The target is an HdeA/HdeB family protein from Asticcacaulis, possibly a single domain of it. The binding site is mostly helical, with nonpolar side chains bordered by charged ones and a short loop at one edge.

Target sequence: MFGRLVMGMMLVAGAAQAQTAVPPAPVPQSSKQELEEFAKGCAAVYLMAADTAKGDDLSQAMVRGASTVDYYRQSTGLTAEQVNQAITDMRDRLTERLARNPQPSLKELRANCDAAFSRAGG

Starting binder, a nanobody (VHH): QVQLVESGGGLVQAGGSLRLSCAASGSEATVASYGWYRQAPGKQRELVAAIKVKLAKYYADSVKGRFTLSRDNAKNTVYLQMNSLKPEDTAVYYCNVYGRSVYWGQGTQVTVSS

A model of the two together, with the target as the first chain:
Amino acid sequence: MFGRLVMGMMLVAGAAQAQTAVPPAPVPQSSKQELEEFAKGCAAVYLMAADTAKGDDLSQAMVRGASTVDYYRQSTGLTAEQVNQAITDMRDRLTERLARNPQPSLKELRANCDAAFSRAGG
Amino acid sequence: QVQLVESGGGLVQAGGSLRLSCAASGSEATVASYGWYRQAPGKQRELVAAIKVKLAKYYADSVKGRFTLSRDNAKNTVYLQMNSLKPEDTAVYYCNVYGRSVYWGQGTQVTVSS
Repeated sequence: MFGRLVMGMMLVAGAAQAQTAVPPAPVPQSSKQELEEFAKGCAAVYLMAADTAKGDDLSQAMVRGASTVDYYRQSTGLTAEQVNQAITDMRDRLTERLARNPQPSLKELRANCDAAFSRAGG
Repeated sequence: QVQLVESGGGLVQAGGSLRLSCAASGSEATVASYGWYRQAPGKQRELVAAIKVKLAKYYADSVKGRFTLSRDNAKNTVYLQMNSLKPEDTAVYYCNVYGRSVYWGQGTQVTVSS
């Protein structure tokens, strides 16, 4: 899903909102870097969603989070340690942003990530 | 940083049992969820079981009633008790941890002979 570079359905313009970890909805022709920033943000969002998720929602958050991390690693070519650090940094930034300004909420941020999976059929 | 140590894999006859362990170590203050995934040759990796700090659990339909996941929060360790093993359970089993990032173990082989 995130591990496949599928034209049109996986493209997301995330660059302008990188500090909030809220990339906008996918657009055609997003650059590789924009997709990578979107994936990094979504990995953090799914990690945070898993903290409160239960049952099938926990499964979805974990599976989609892992798929998103796999895509980020494969696309960037970073080592596992570098990927983990990048996602940790993003999660810390998002936590601080939500404490300072709760809008958009974590639920709204996740909806953008889920839309990318829905478009890819997953 | 988090390091995961998996253990307990091996060769077992069909109908037998194994207990997998996954111990997380490192400076992470909070671990939200542990997951066990498995991957058989030529197949996609699948989530088999997951457990949260509050003991809420998930099991894939293919293992419900046969696998039991438990957690020792004091040790940051989870255990996967696998009973009534079948040849189709043969796979490399991976522990992962959803904390501040996603961390993976190196995997442990489980082989179930008929």

Every structure and outcome here is computed, and none is measured. Residues are numbered sequentially along each chain, not by an antibody scheme.

At the start, the binder's CDR2 lies beside target L58, S59 and M62, while CDR3 reaches from target M62 to the helix carrying N84, R91 and D92. Each candidate is made from the reference, the best design so far, and compared with it.

## Candidate 1: K52T

What does K52T do to affinity for the target? It raises predicted affinity, and the candidate becomes the reference. In CDR2, lysine hydrogen-bonds to the backbone of target D51 and A53 and rests against L58. Threonine keeps only the L58 contact. Those bonds may not repay the cost of immobilizing a long, charged side chain.

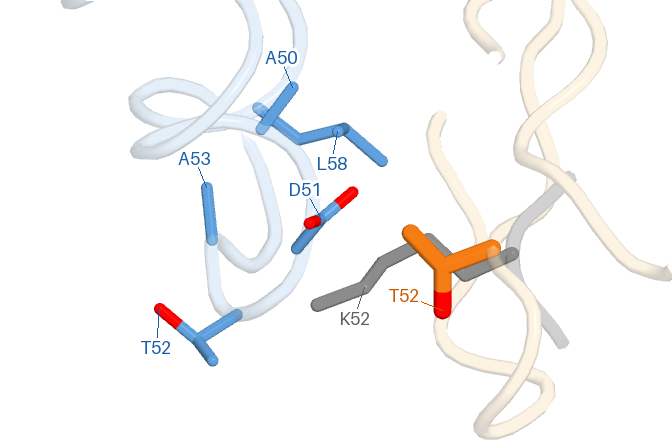
K52T beside target D51, A53 and L58, with the old side chain gray, the new one orange and target residues blue. Only one of the repeated predictions is pictured each time, with dashes for its possible hydrogen bonds; some don't hold up in repeat predictions, and the text doesn't count them.

## Candidate 2: S33T

Is S33T worth making? Probably, yes: a gain in binding is predicted, and the replacement is carried forward. This CDR1 serine only grazes target A50, whereas threonine sits against target M62, which binder L47 now also contacts. The added methyl group plausibly helps enclose the nonpolar methionine.

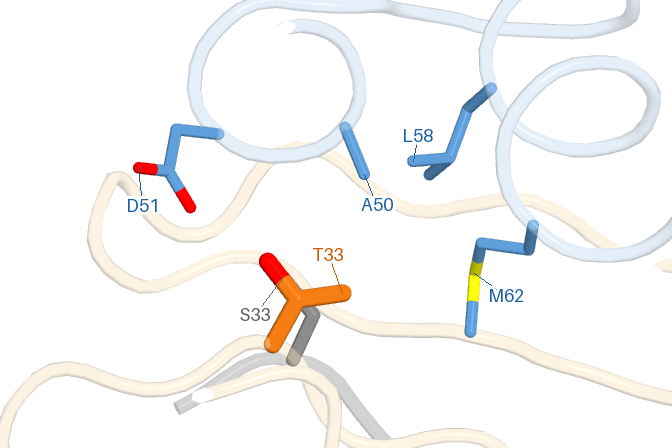
S33T with target A50, L58 and M62.

## Candidate 3: A56Y+V102A

What happens to binding in the A56Y+V102A variant? It is predicted to go down, so the reference stays. In CDR2, tyrosine turns faint contacts with target K54 and L58 into packing and hydrogen-bonds to the G55 backbone. In CDR3, residue 102 moves from target L47 and V69 to A80 and V83. Other contacts rearrange, and binder G99 loses its bond to target R91. Neither replacement can be blamed alone.

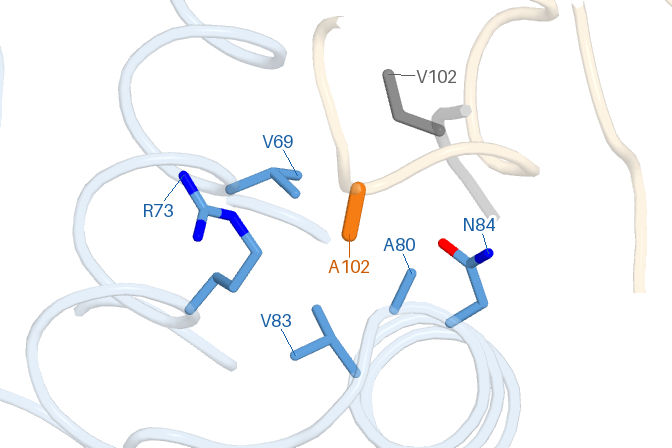
V102A near target V69, A80 and V83, with the old binder laid onto the new pose.

## Candidate 4: G35Y

How does G35Y affect affinity? It sharply reduces predicted affinity and is dropped. This CDR1 glycine lies just within reach of target M62, and with tyrosine the binder cannot be placed reliably. There may be no room for a ring here.

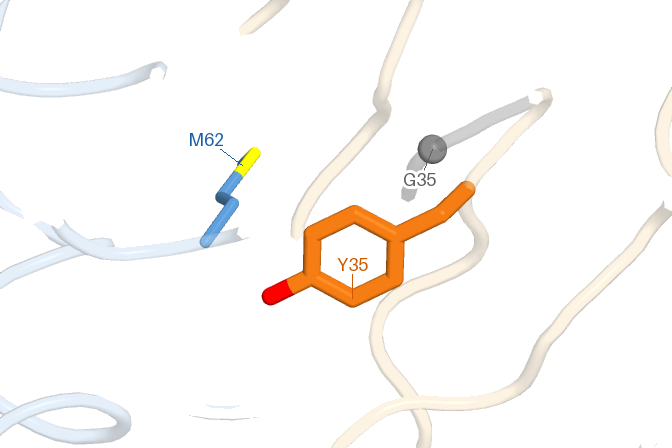
G35Y beside target M62.

## Candidate 5: V102S

Would V102S be worthwhile? Probably not; binding is predicted to fall steeply, so valine stays. Valine lies against target L47 and V69, while the serine variant has no dependable pose. A small polar group is presumably a poor partner for those hydrocarbon side chains.

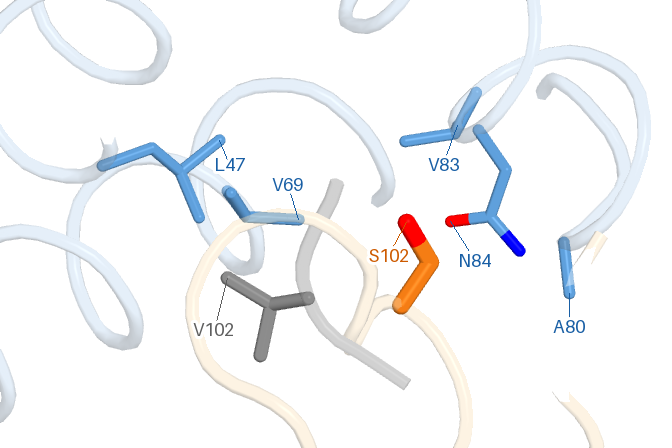
V102S near target L47 and V69, with the variant laid onto the earlier pose.

## Candidate 6: A56D+Y98N

Where does binding go with A56D+Y98N? It is predicted to go up, making this the new reference. Aspartate settles against target K54, which alanine only brushes, and their opposite charges may help. In CDR3, asparagine keeps tyrosine's contacts with target L47 and M62 but loses the hydrogen bond to the M62 backbone. The gain belongs to the pair.

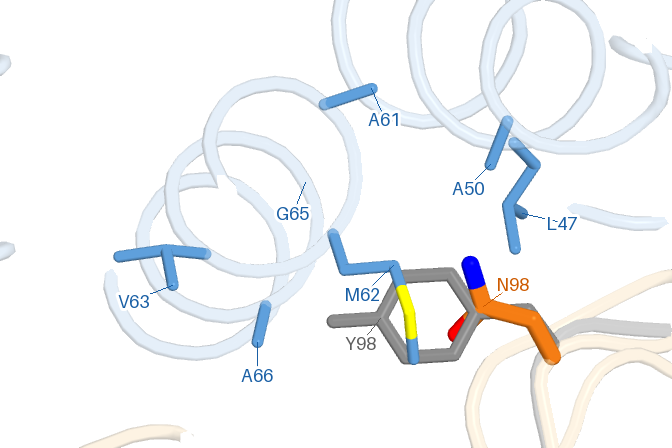
Y98N with target L47, M62 and A66.

## Candidate 7: A50P

What does A50P do to affinity? It greatly lowers predicted affinity, so alanine remains. Both residues at this CDR2 position touch target L58 and M62, leaving the loss unexplained by contacts. Proline's rigid ring and missing amide hydrogen might disturb the binder's backbone.

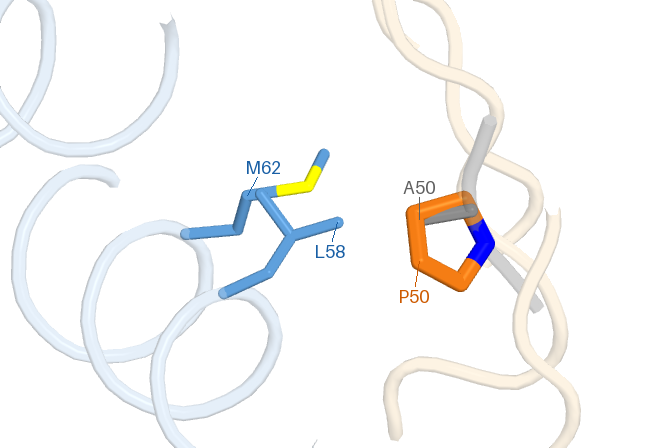
A50P beside target L58 and M62.

## Candidate 8: D56R

Is D56R a useful replacement? Probably not; a large fall in binding is predicted, and it is set aside. Arginine still meets target K54, but now pairs positive with positive, a likely penalty. Elsewhere, binder G99 loses its bond to target R91, and binder R100 leaves target T88 and comes close to the similarly charged R91.

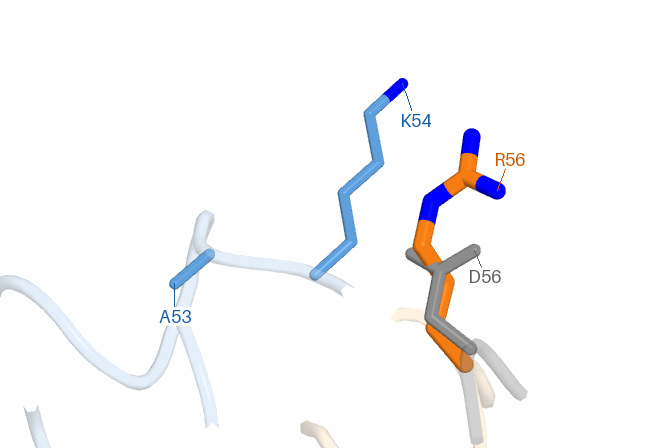
D56R with target A53 and K54.

## Candidate 9: G99V

What happens to binding with G99V? It is expected to drop sharply, so the reference holds. The backbone hydrogen bond from this CDR3 position to target R91 survives, but binder V102 loses target V69. A branched side chain may force the loop into a less suitable shape.

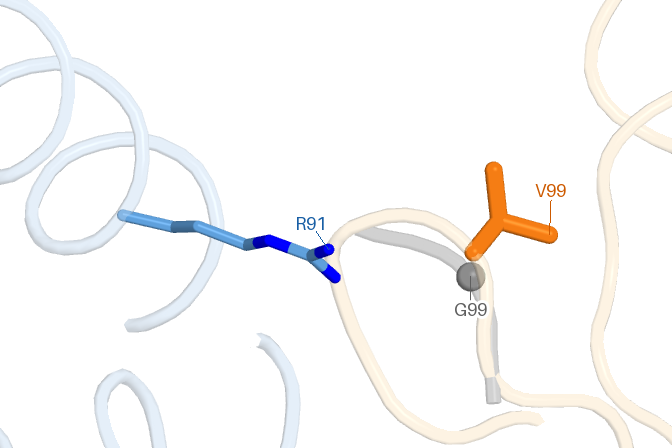
G99V beside target R91.

## Candidate 10: K57T+G99S

How does K57T+G99S change affinity? It leaves predicted affinity about the same, and the reference is retained. CDR2 position 57 only skims the target, near G55, with either side chain. Serine 99 preserves the backbone bond to target R91. A small, unbranched residue thus seems tolerable at 99, although the two replacements could offset each other.

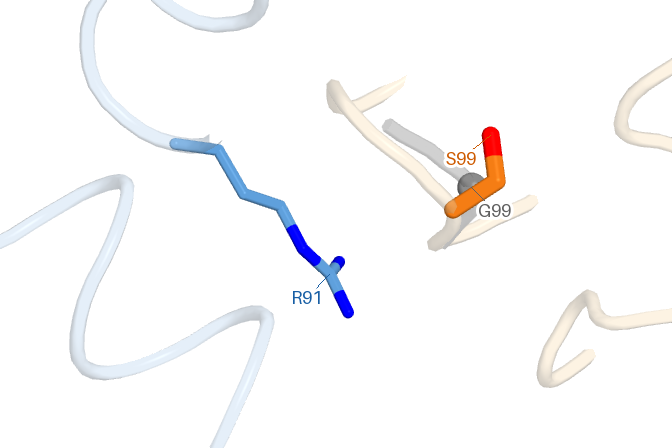
G99S beside target R91.

## Candidate 11: D56T

Does D56T pay off? Probably not; binding is predicted to weaken greatly, and aspartate stays. Threonine hardly reaches target K54, and binder A50 loses target L58. Since neutral and positive replacements both fare poorly, the negative charge at 56 appears to matter.

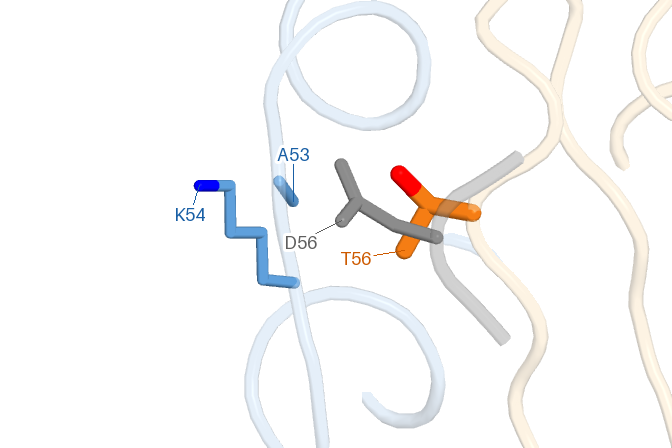
D56T with target A53 and K54.

## Candidate 12: G35V+D56V

What becomes of binding in the G35V+D56V variant? It is predicted to fall a long way, and the pair is discarded. No trustworthy pose emerges. Valine 35 might crowd target M62, while valine 56 removes the charge beside target K54, but their effects cannot be separated.

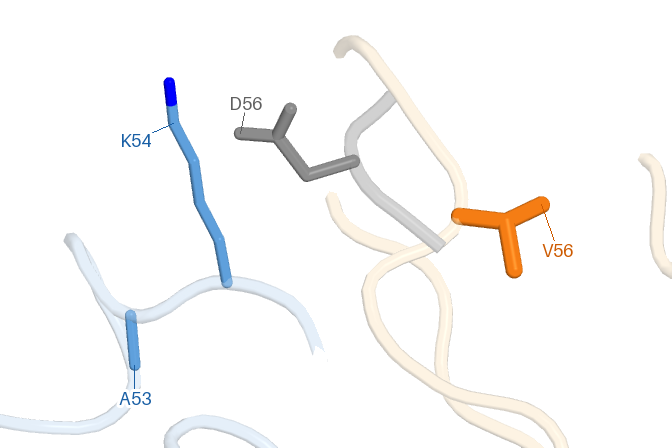
D56V near target A53 and K54, with the variant laid onto the earlier pose.

## Candidate 13: T33M+R100A

What does T33M+R100A do to affinity? It cuts predicted affinity severely, so neither replacement is kept. In the reference, binder T33 contacts target M62, and CDR3's R100 lies against target T88 and forms a salt bridge with D92. The variant's placement is uncertain. Extra bulk at 33, the lost charge at 100, or both could be responsible.

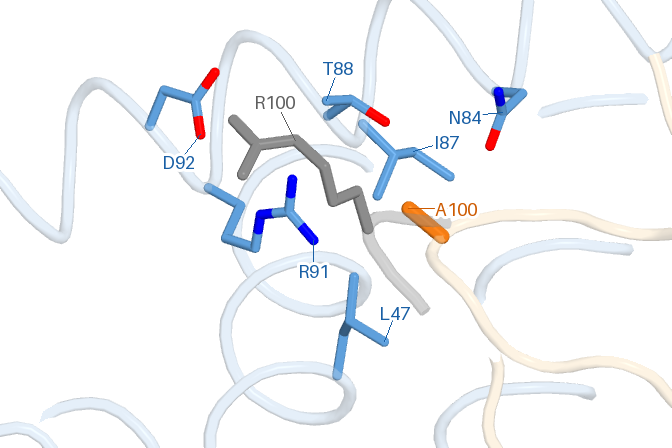
R100A with target T88, R91 and D92.

## Candidate 14: Y58R

Is there a case for Y58R? Probably not; much weaker binding is predicted, and tyrosine remains. This CDR2 residue rests on target D56 and S59. Arginine might seem suited to that aspartate, yet it gives no reliable pose, which suggests that the flat ring is the more useful feature.

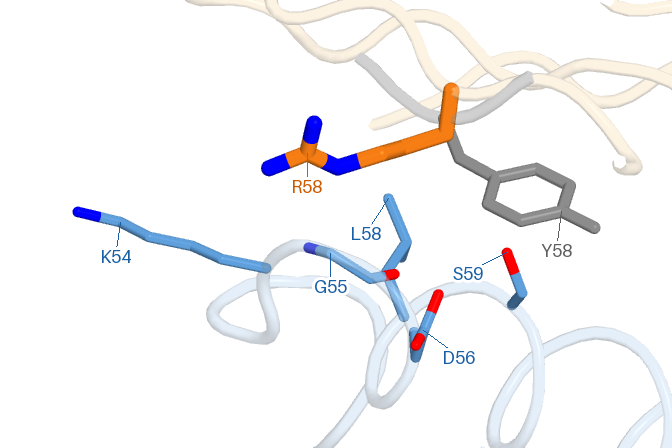
Y58R with target K54, D56 and S59.

## Candidate 15: R100L

How does binding respond to R100L? It is predicted to decline steeply, leaving the reference unchanged. Leucine trades target T88 and D92 for L47 and I87. Binder E28 gains a salt bridge to target R91, but binder R45, G99 and S101 lose their polar links to target D70, R91 and N84, respectively. Arginine may therefore help hold the wider interface in position.

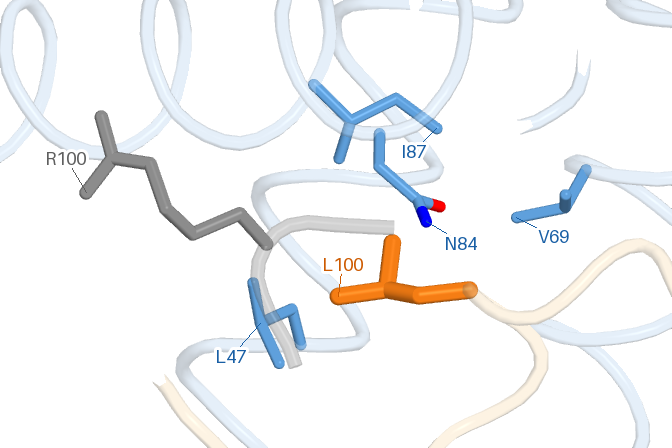
R100L near target L47 and I87, with the old binder laid onto the new pose.

## Candidate 16: Y103L

What is the effect of Y103L on affinity? It markedly reduces predicted affinity and is not kept. The CDR3 tyrosine lies against target N84, which leucine scarcely reaches, although the binder R100 backbone gains a hydrogen bond to target T88. The large loss may reflect the broad surface that a ring offers.

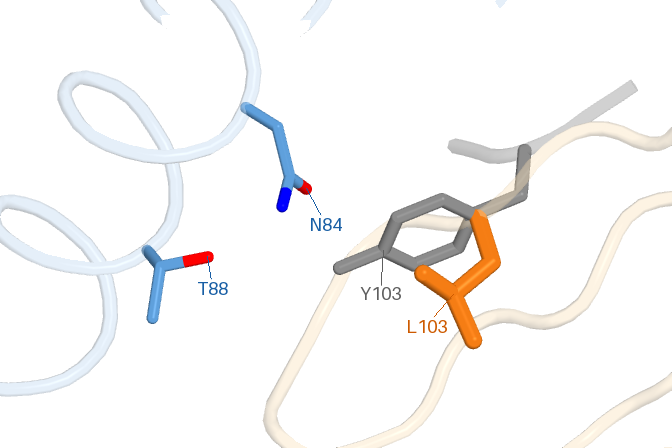
Y103L with target N84 and T88.

## Candidate 17: T52L+D56G

Is T52L+D56G worth trying? Probably not; binding is predicted to fall heavily, and the reference stands. Binder T52 and D56 contact target L58 and K54, respectively, whereas the variant has no convincing placement. Leucine may fit poorly, and glycine removes a charge and may loosen CDR2, but neither effect is isolated.

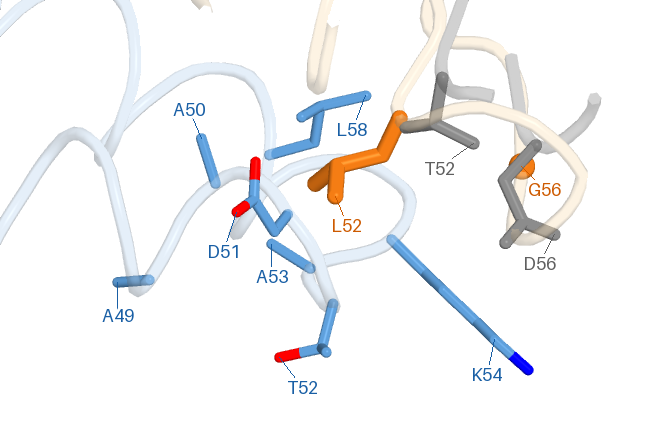
T52L+D56G near target K54 and L58, with the variant laid onto the earlier pose.

The best design overall carries S33T+K52T+A56D+Y98N. It is predicted to bind far better than the start, and its interface is modelled with confidence.

Final binder: QVQLVESGGGLVQAGGSLRLSCAASGSEATVATYGWYRQAPGKQRELVAAITVKLDKYYADSVKGRFTLSRDNAKNTVYLQMNSLKPEDTAVYYCNVNGRSVYWGQGTQVTVSS

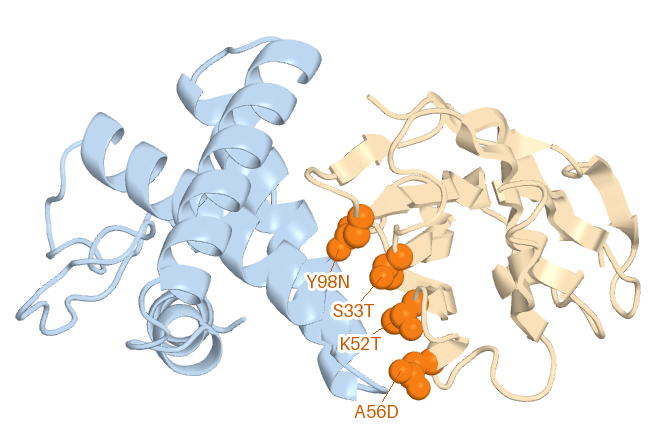
The final complex, with the target pale blue, the binder pale orange and side chains that differ from the start as orange spheres.

The predictions favor a binder that fits compact side chains around target L58 and M62: threonine at 33 and 52, alanine at 50 and glycine at 35. Binder V102 supplies a nonpolar partner for target L47 and V69, and tyrosines at 58 and 103 cover target S59 and N84. Asparagine serves at 98, though its separate contribution is unknown. Framework Y37, R45 and L47 and CDR3's S101 also make contacts, but no replacement tests them.

At the edges, the predictions favor complementary charges, with binder D56 beside target K54 and binder R100 beside target D92. Binder position 99 is best kept small, with its backbone bonded to target R91. The changes to avoid in the binder are bulk at 35, proline at 50, branching at 99, a small polar residue at 102, loss of the rings at 58 and 103, and removal or reversal of the charge at 56 or removal of that at 100.